# Mutating a helical minibinder against an endonuclease

A tryptophan on one of the target's helices was the most distinctive residue of this endonuclease site. Leucines, phenylalanines and prolines supplied further nonpolar surface, and the site was also rich in lysine and arginine.

Target sequence: MTLTQCSLDVGIQDDYKKFWFTVPGKIVGKGRPRFTTFKVFDKVKNKYVTRVKVYTPQTTVDYEQKIAMCYRKTTSYQSDKALRVKIFAYREIPKSTTKKLRAWLLDKTFLCTVKPDIDNIIKVVLDALNDVAYYDDIQVCELVIIREFAENECLKICLEEIGERKPK

Starting binder, 65 residues: NDYEEELEEYRESMEQFLQQLQRKLESEGASEEDRKEFEEFKEDQKREFEKTKKQLKKEYEKENQ

A model of the two together, with the target as the first chain:
Amino acid sequence: MTLTQCSLDVGIQDDYKKFWFTVPGKIVGKGRPRFTTFKVFDKVKNKYVTRVKVYTPQTTVDYEQKIAMCYRKTTSYQSDKALRVKIFAYREIPKSTTKKLRAWLLDKTFLCTVKPDIDNIIKVVLDALNDVAYYDDIQVCELVIIREFAENECLKICLEEIGERKPK
Amino acid sequence: NDYEEELEEYRESMEQFLQQLQRKLESEGASEEDRKEFEEFKEDQKREFEKTKKQLKKEYEKENQ
């Protein structure tokens, strides 16, 4: 028997996984790299010289850890497949918002065009899930991000396997 | 500097959003009550901007320790 009956009868999508998870709280986009200087002794020059260290802001690091933790509460699965990622970024409507303004934000009369920028939200999500939900973010072939106003601030994230990347 | 540039991006984002809302409000024939409520909302947004400014300044001061 060269092929199993199950592999012939089962649609290819039955093997593909799909996970939704929510990251509650204020959305933090990927922060700009920070720079600091320090002195090291240069034996060739026989003196101290200044070097630059580049690092990620702690607010970004903390948020990336939060995203990873929320994913791990849902599953320990790490995909080796081609992926589609959907990100719904819900920005909280200020509680001081007038009745008319609130209605306009909720019915999308005004679309959400406020910080953080969607490219920075994409970066923080993809970096957070690298070597957590997948091995390399190159696996992400399709990405959808929608930023909206909502009553409660959160990210809702979907990871969906959509194709093979490596031979079996 | 990077702090001032990043802060200005937040300010511009807030101001553009408020301007769009004000234009929509006026185009629909805003009442005096609507305008008063919008001015109160603007002041609240300016207060939130000041909180953002303080947080951002704190992050940059850590960098320079």
């Amino acid at each position: 028997m060269t092929l199993t009956q199950c592999s012939l009868d089962v649609g290819i999508q039955d093997d593909y996984k799909k996970f939704w998870f929510t990251v509650p709280g204020k959305i933090v986009g990927k922060g700009r790299p920070r720079f600091t200087t320090f002195k090291v002794f240069d034996k060739v020059k026989n003196k101290y010289v200044t070097r630059v260290k580049v690092y990620t802001p702690q607010t970004t690091v903390d948020y990336e850890q939060k995203i990873a933790m929320c994913y791990r509460k849902t599953t320990s699965y790490q995909s080796d497949k081609a992926l589609r990622v959907k990100i719904f970024a819900y920005r909280e409507i200020p509680k001081s918002t007038t009745k008319k303004l609130r209605a306009w934000l909720l019915d999308k009369t005004f679309l959400c065009t406020v910080k953080p920028d969607i490219d920075n939200i994409i970066k923080v999500v993809l970096d957070a899930l690298n070597d957590v939900a997948y091995y390399d973010d190159i696996q992400v072939c399709e990405l959808v991000i929608i930023r909206e106003f909502a009553e409660n601030e959160c990210l809702k994230i979907c990871l969906e396997e959509i194709g093979e990347r490596k031979p079996k | 500097n990077d702090y001032e540039e990043e802060l200005e991006e937040y300010r511009e984002s807030m101001e553009q959003f408020l301007q769009q809302l004000q234009r929509k409000l006026e185009s629909e024939g805003a009442s005096e009550e609507d305008r008063k409520e919008f001015e109160e909302f603007k002041e609240d947004q300016k207060r939130e901007f000041e909180k953002t400014k303080k947080q951002l300044k704190k992050e940059y001061e850590k960098e320079n320790q």

Each design was made from the best one so far, called the reference, and compared with it. All structures and outcomes were computational predictions, and none was confirmed by experiment.

## 1. D to Y at position 44

Binder D44, in helix 2, became tyrosine. The starting binder could not be placed reliably, so the aspartate's contacts were unknown. The modelled interface improved, and this design became the reference. The tyrosine lay against target P94, suggesting that a broad ring suited the nonpolar proline better than a short, charged side chain.

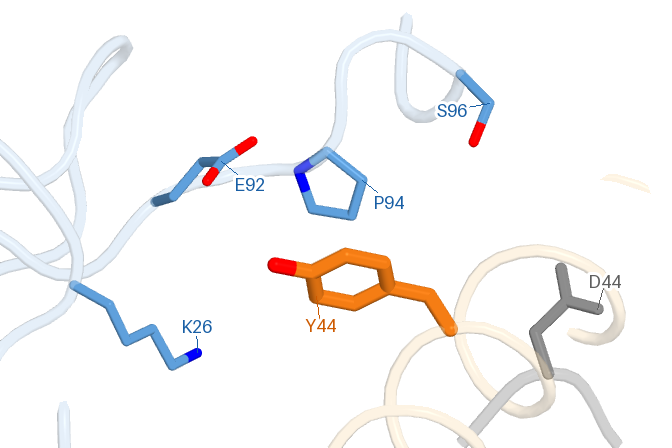
D to Y at position 44, with the old side chain in gray, the new one in orange and target K26, E92, P94 and S96 in blue. The close-ups each come from a single predicted structure, whose polar contacts are dashed; the description keeps to bonds found in a majority of the models.

## 2. E to A at position 9, Y to D at position 60

Binder E9, in helix 1, had formed salt bridges with target R32 and K115, while Y60, in helix 2, had rested against and hydrogen-bonded to target R34. The double mutant scored below the reference and had no dependable binding mode. Losing either the charge pairing or the ring could have been responsible.

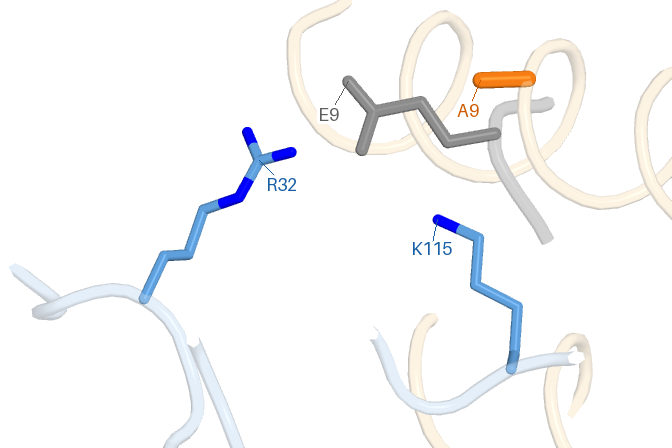
E to A at position 9, with target R32 and K115.

## 3. F to T at position 41

Threonine replaced binder F41, a helix 2 residue nestled against target P94, L101 and L105. The modelled interface deteriorated, and the binder's placement became uncertain. Threonine was probably too small and polar to cover this hydrophobic patch.

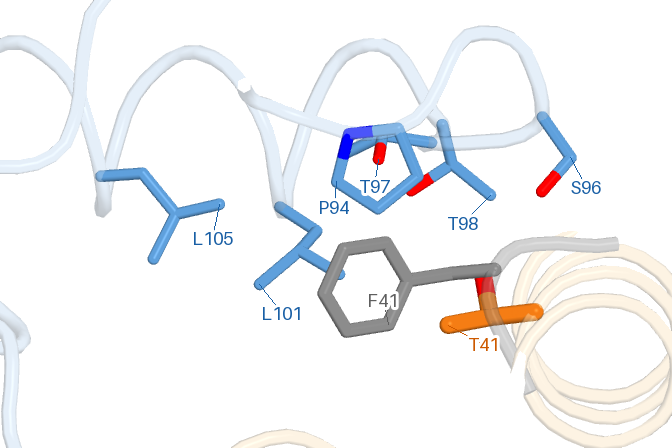
F to T at position 41, with target P94, L101 and L105.

## 4. D to E at position 34

Binder D34, in helix 2, had lain against target K100 in a salt bridge. With glutamate there, the design scored below the reference and could not be positioned reliably. Since the charge was preserved, the shorter reach of aspartate may have mattered.

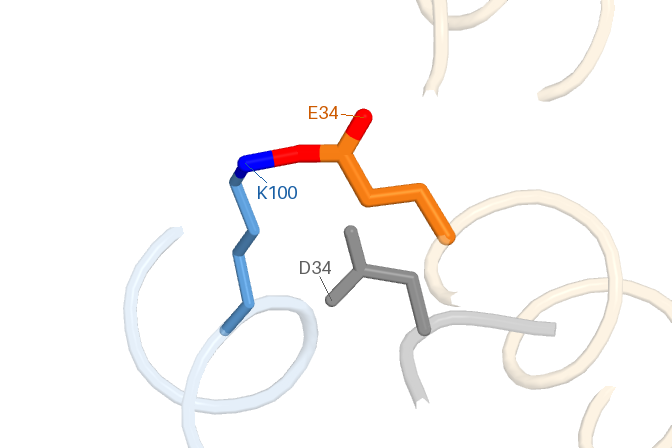
D to E at position 34, beside target K100.

## 5. E to F at position 28

Phenylalanine replaced binder E28, which had leaned on target W104 from helix 1. The modelled interface deteriorated sharply, leaving no clear binding mode. A rigid ring may not have fitted beside the tryptophan, and the mutation also removed a negative charge near target K100.

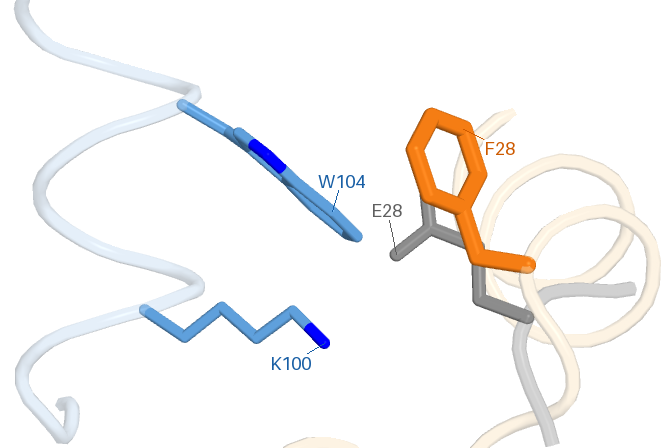
E to F at position 28, with target K100 and W104.

## 6. E to R at position 48

This mutation reversed the charge of binder E48, in helix 2, which had formed a salt bridge with target K26. The design scored above the reference and replaced it.

R48 paired with target E153 and lay along target K26 and R91, despite their positive charges. The new salt bridge and packing plausibly outweighed the repulsion. Elsewhere, binder E5, L21 and Y44 gained contacts with target R32, W104 and E92, respectively, while binder E59 lost its salt bridge to target R34 and a hydrogen bond to target T59.

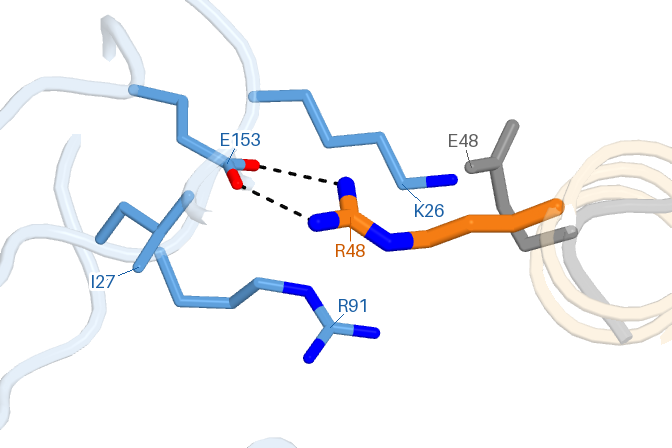
E to R at position 48, with target K26, R91 and E153.

## 7. Y to L at position 3, L to M at 25, E to D at 40, Y to I at 44

In helix 1, binder Y3 had grazed target R34 and L25 had rested on target W104. In helix 2, E40 had brushed target S96, and Y44 had covered target P94 while hydrogen-bonding to target E92. The combination scored far below the reference, with no reliable placement. Loss of the ring introduced in design 1 was a plausible cause, but it was not isolated.

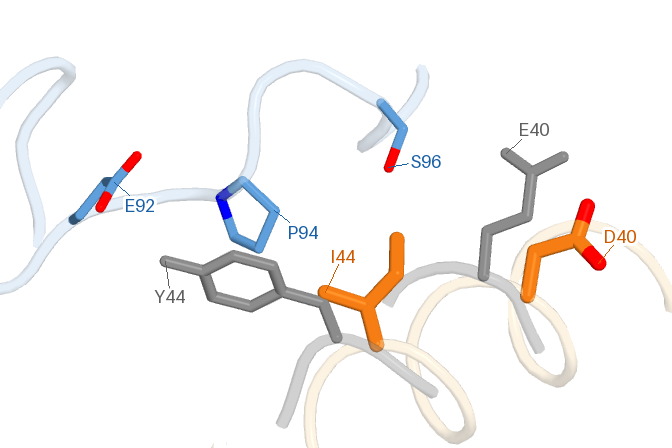
Y to I at position 44 and E to D at position 40, with target E92, P94 and S96.

## 8. K to E at position 24

Binder K24, in helix 1, had stretched across target W104 and F110. With glutamate in its place, the modelled interface deteriorated greatly and the bound arrangement became uncertain. Lysine offers aromatic rings a long hydrocarbon stem and a positive tip, which the shorter, negative glutamate probably could not replace.

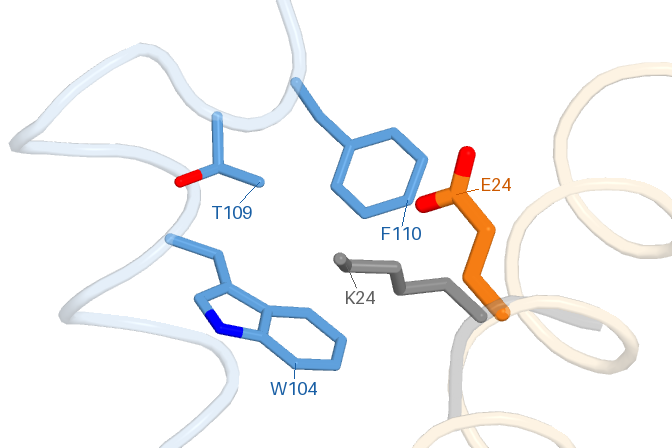
K to E at position 24, overlaid on the earlier design's pose, with target W104, T109 and F110.

## 9. Y to K at position 10, Q to F at 45, E to R at 59, Y to L at 60

Binder Y10, in helix 1, had lain against target K115. In helix 2, Q45 had hydrogen-bonded to target R91, E59 had touched target P57 and Q58 and bonded to the backbone of Q58 and T59, and binder Y60 had skimmed target Y55. The design scored far below the reference and lacked a trustworthy pose. Added positive charge near a basic surface may have contributed, although no single mutation could be blamed.

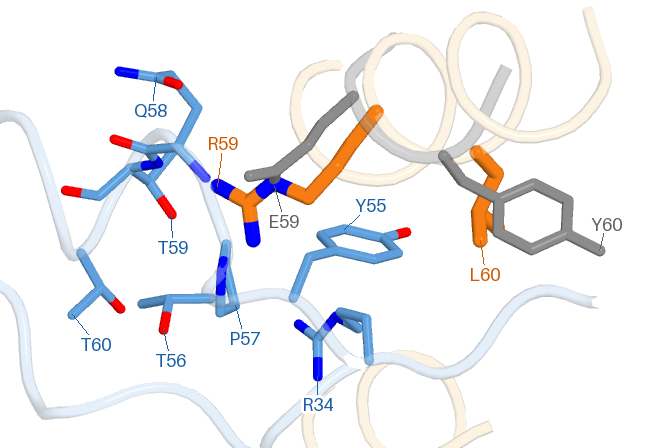
E to R at position 59 and Y to L at position 60, overlaid on the earlier design's pose, with target R34, Y55, P57, Q58 and T59.

## 10. E to D at position 59

Binder E59, with its contacts along target P57 to T59, was shortened to aspartate. The design scored about level with the reference and was not adopted. D59 still touched target P57 and hydrogen-bonded to both the backbone and side chain of target T59, so either acid seemed to serve.

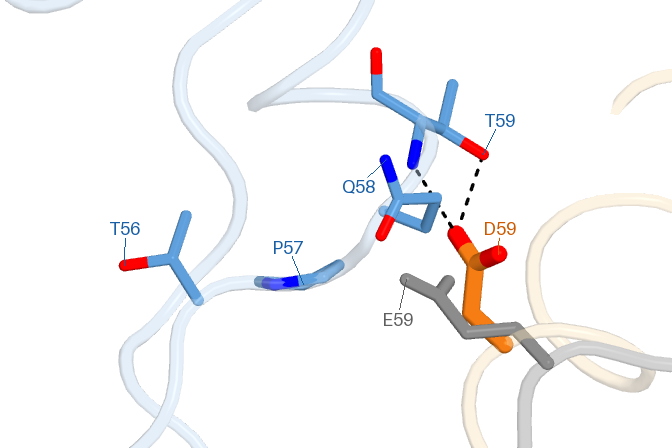
E to D at position 59, with target P57, Q58 and T59.

## 11. E to M at position 37, Y to K at 44, L to V at 56, N to A at 64

All four positions lay in helix 2. Binder E37 had hydrogen-bonded to the backbone of target T98, K99 and L101, and binder Y44 had engaged target E92 and P94. Binder L56 had lightly touched target R34 and T59, and N64 had hydrogen-bonded to target T36. The modelled interface deteriorated severely, and no dependable pose emerged. As in design 7, removal of Y44 was a suspect, confounded by the other mutations.

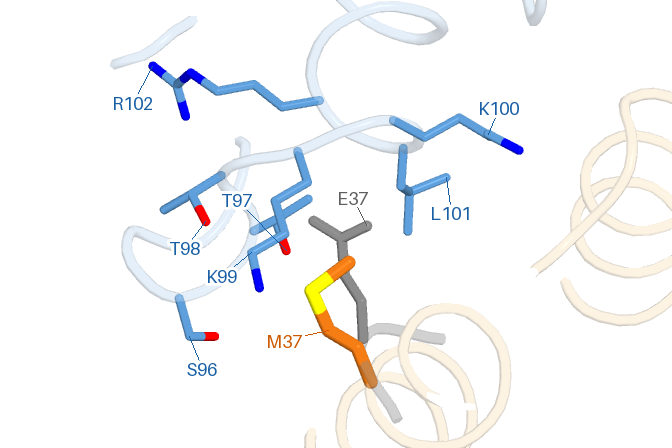
E to M at position 37, overlaid on the earlier design's pose, with target T98, K99, K100 and L101.

## 12. E to G at position 37, Q to M at position 45

Binder E37 had bonded to the target backbone around T98 and pressed against K99 and L101, while binder Q45 had hydrogen-bonded to target R91. The modelled interface improved, and both mutations were carried forward.

G37 only brushed target T98, and M45 only grazed target R91 and V114, so the local contacts did not explain the gain. The binder may have settled differently: its E6 replaced E5 as a partner of target R32, and its E59 regained bonds to target R34 and T59. Binder E33 and T52 lost their bonds to target K99 and K26, respectively.

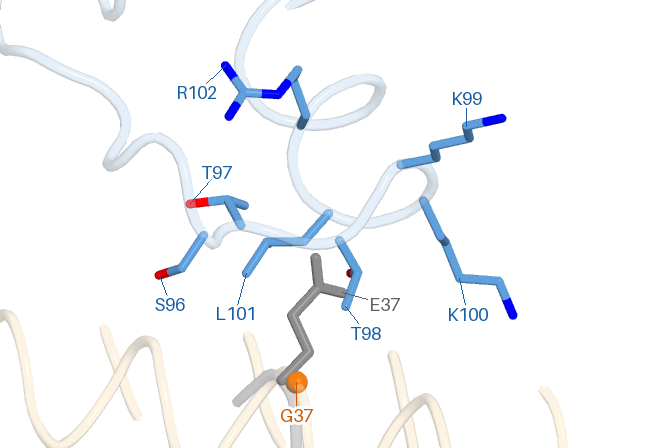
E to G at position 37, with target T98, K99, K100 and L101.

## 13. E to D at position 59, K to A at position 62

Binder E59 had formed a salt bridge with target R34 and contacted target P57 and T59, while K62, also in helix 2, had just reached target Y55. The modelled interface was essentially unchanged, and the reference stood. D59 lost the salt bridge but added a hydrogen bond to the target T59 backbone, perhaps an even trade. A62 remained as peripheral as the lysine.

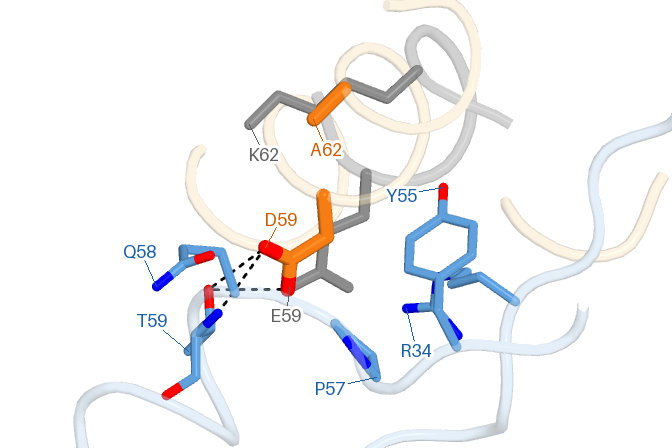
E to D at position 59 and K to A at position 62, with target R34, Y55, P57 and T59.

## 14. R to E at position 48

Binder R48, which had paired with target E153 and lain along K26 and R91, reverted to glutamate. This design scored far below the reference. E48 recovered the salt bridge to target K26 but lacked the contacts with E153 and R91, and binder E28 came away from target W104. Together with design 6, this suggested that arginine's reach and packing counted for more than complementing the nearby lysine.

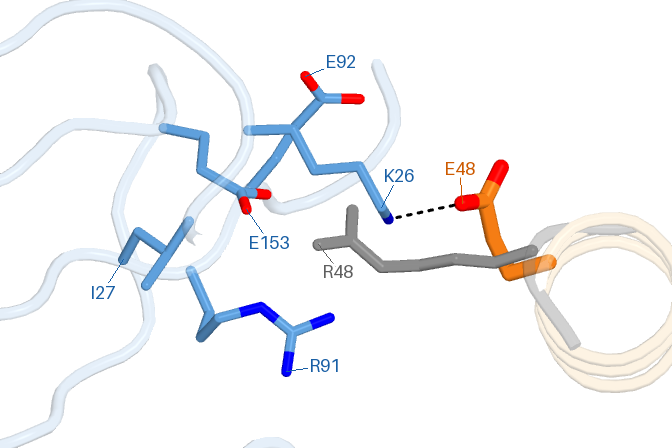
R to E at position 48, with target K26, R91, E92 and E153.

## 15. L to M at position 21

Methionine replaced binder L21, which had sat against target L101, W104 and F110 from helix 1. The design scored about the same as the reference and was set aside. M21 kept the contacts with L101 and F110 but not W104. Binder F41 lost touch with target L101, while binder E28 gained a salt bridge to target K100, possibly offsetting the lost packing.

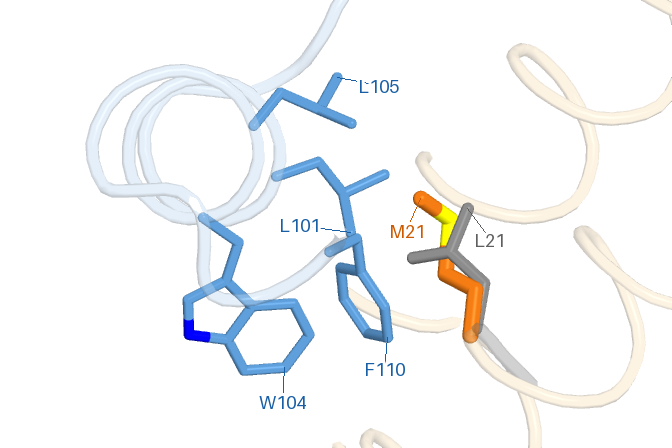
L to M at position 21, with target L101, W104 and F110.

## 16. E to D at position 59

Aspartate replaced binder E59, the partner of target R34, P57 and T59, this time with binder K62 intact. The modelled interface held steady, and the reference was retained. D59 again exchanged the salt bridge for a backbone hydrogen bond to target T59. The agreement with design 13 implied that the side chain at position 62 mattered little.

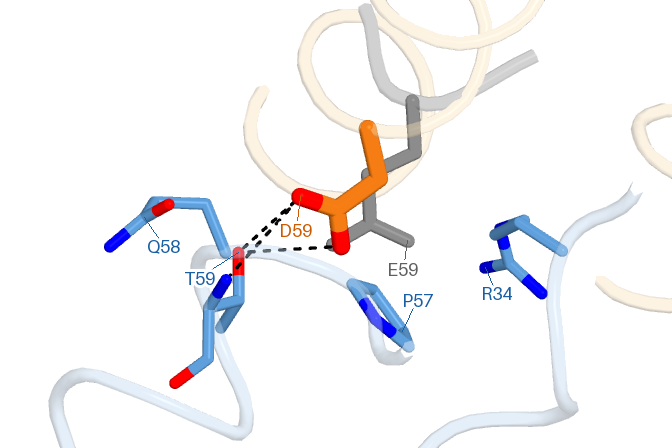
E to D at position 59, with target R34, P57, Q58 and T59.

## 17. L to M at position 21, E to Q at 40, F to Y at 41, N to Q at 64

Binder L21 had contacted target L101, W104 and F110, and binder F41 had covered target P94, L101 and L105. Binder E40 had skimmed target S96, and N64 had no persistent partner. The design scored above the reference and took its place.

M21 lay against target L101 and F110, and Y41 against target P94 and L105, preserving the ring that threonine had lacked. Binder Q40 remained marginal and Q64 unengaged, while E28 again paired with target K100. Methionine alone had made no clear difference, so the gain probably involved the other mutations, but the contacts did not reveal which.

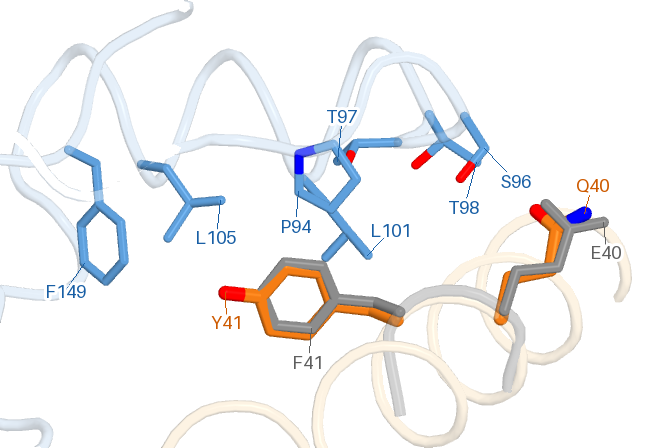
F to Y at position 41 and E to Q at position 40, with target P94, S96, L101 and L105.

## 18. E to D at position 59

In the new reference, binder E59 had formed a salt bridge with target R34 and a hydrogen bond with target T59. The aspartate version scored on a par with it and was not kept. D59 gave up R34 but touched target P57 and bonded to the backbone and side chain of T59, apparently another balanced exchange.

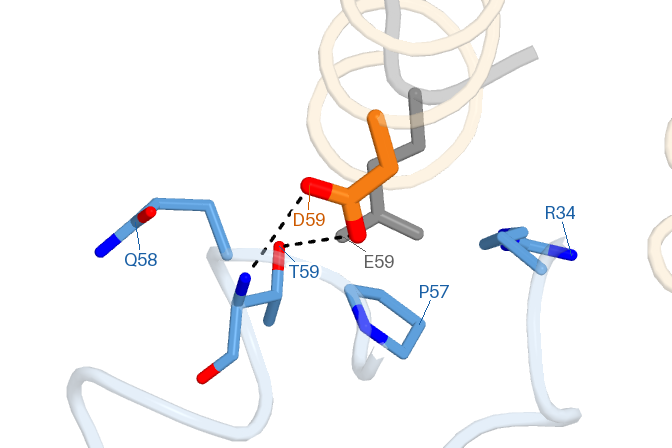
E to D at position 59, beside target R34, P57, Q58 and T59.

## The resulting binder and what the predictions favored

Design 17 was the best overall and scored far above the start, with a confidently predicted interface. Its new residues were M21, G37, Q40, Y41, Y44, M45, R48 and Q64.

Final sequence: NDYEEELEEYRESMEQFLQQMQRKLESEGASEEDRKGFEQYKEYMKRRFEKTKKQLKKEYEKEQQ

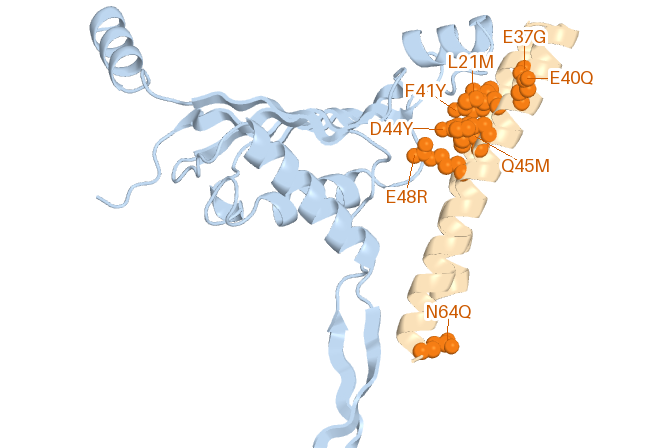
The whole final complex, with the target in pale blue, the binder in pale orange and side chains that differ from the start as orange spheres.

On helix 2, the predictions favored tyrosine at position 44 against target P94, and arginine at 48 reaching past basic neighbors to target E153 and E92. These were the only gains traced to single mutations. They also favored an aromatic ring at 41 over target P94 and L105, and aspartate at 34 beside target K100.

On helix 1, they favored lysine at 24 across target W104 and F110, and glutamate at 28 beside target W104 and K100. Leucine or methionine served at 21. Binder F17 and L25 completed the nonpolar face, although neither was tested alone.

Acids at binder positions 6, 9 and 59 met the target's basic R32, R34 and K115, supported by binder Y10 and Y60. Position 59 accepted either acid, while the evidence for the others came only from modelled contacts or combined mutations.

The predictions argued against a small polar residue at 41, a longer acid at 34, phenylalanine at 28 and glutamate at 24 or 48. Less directly, they disfavored replacing the tyrosine at 44 or stripping the acids that faced the target's basic residues.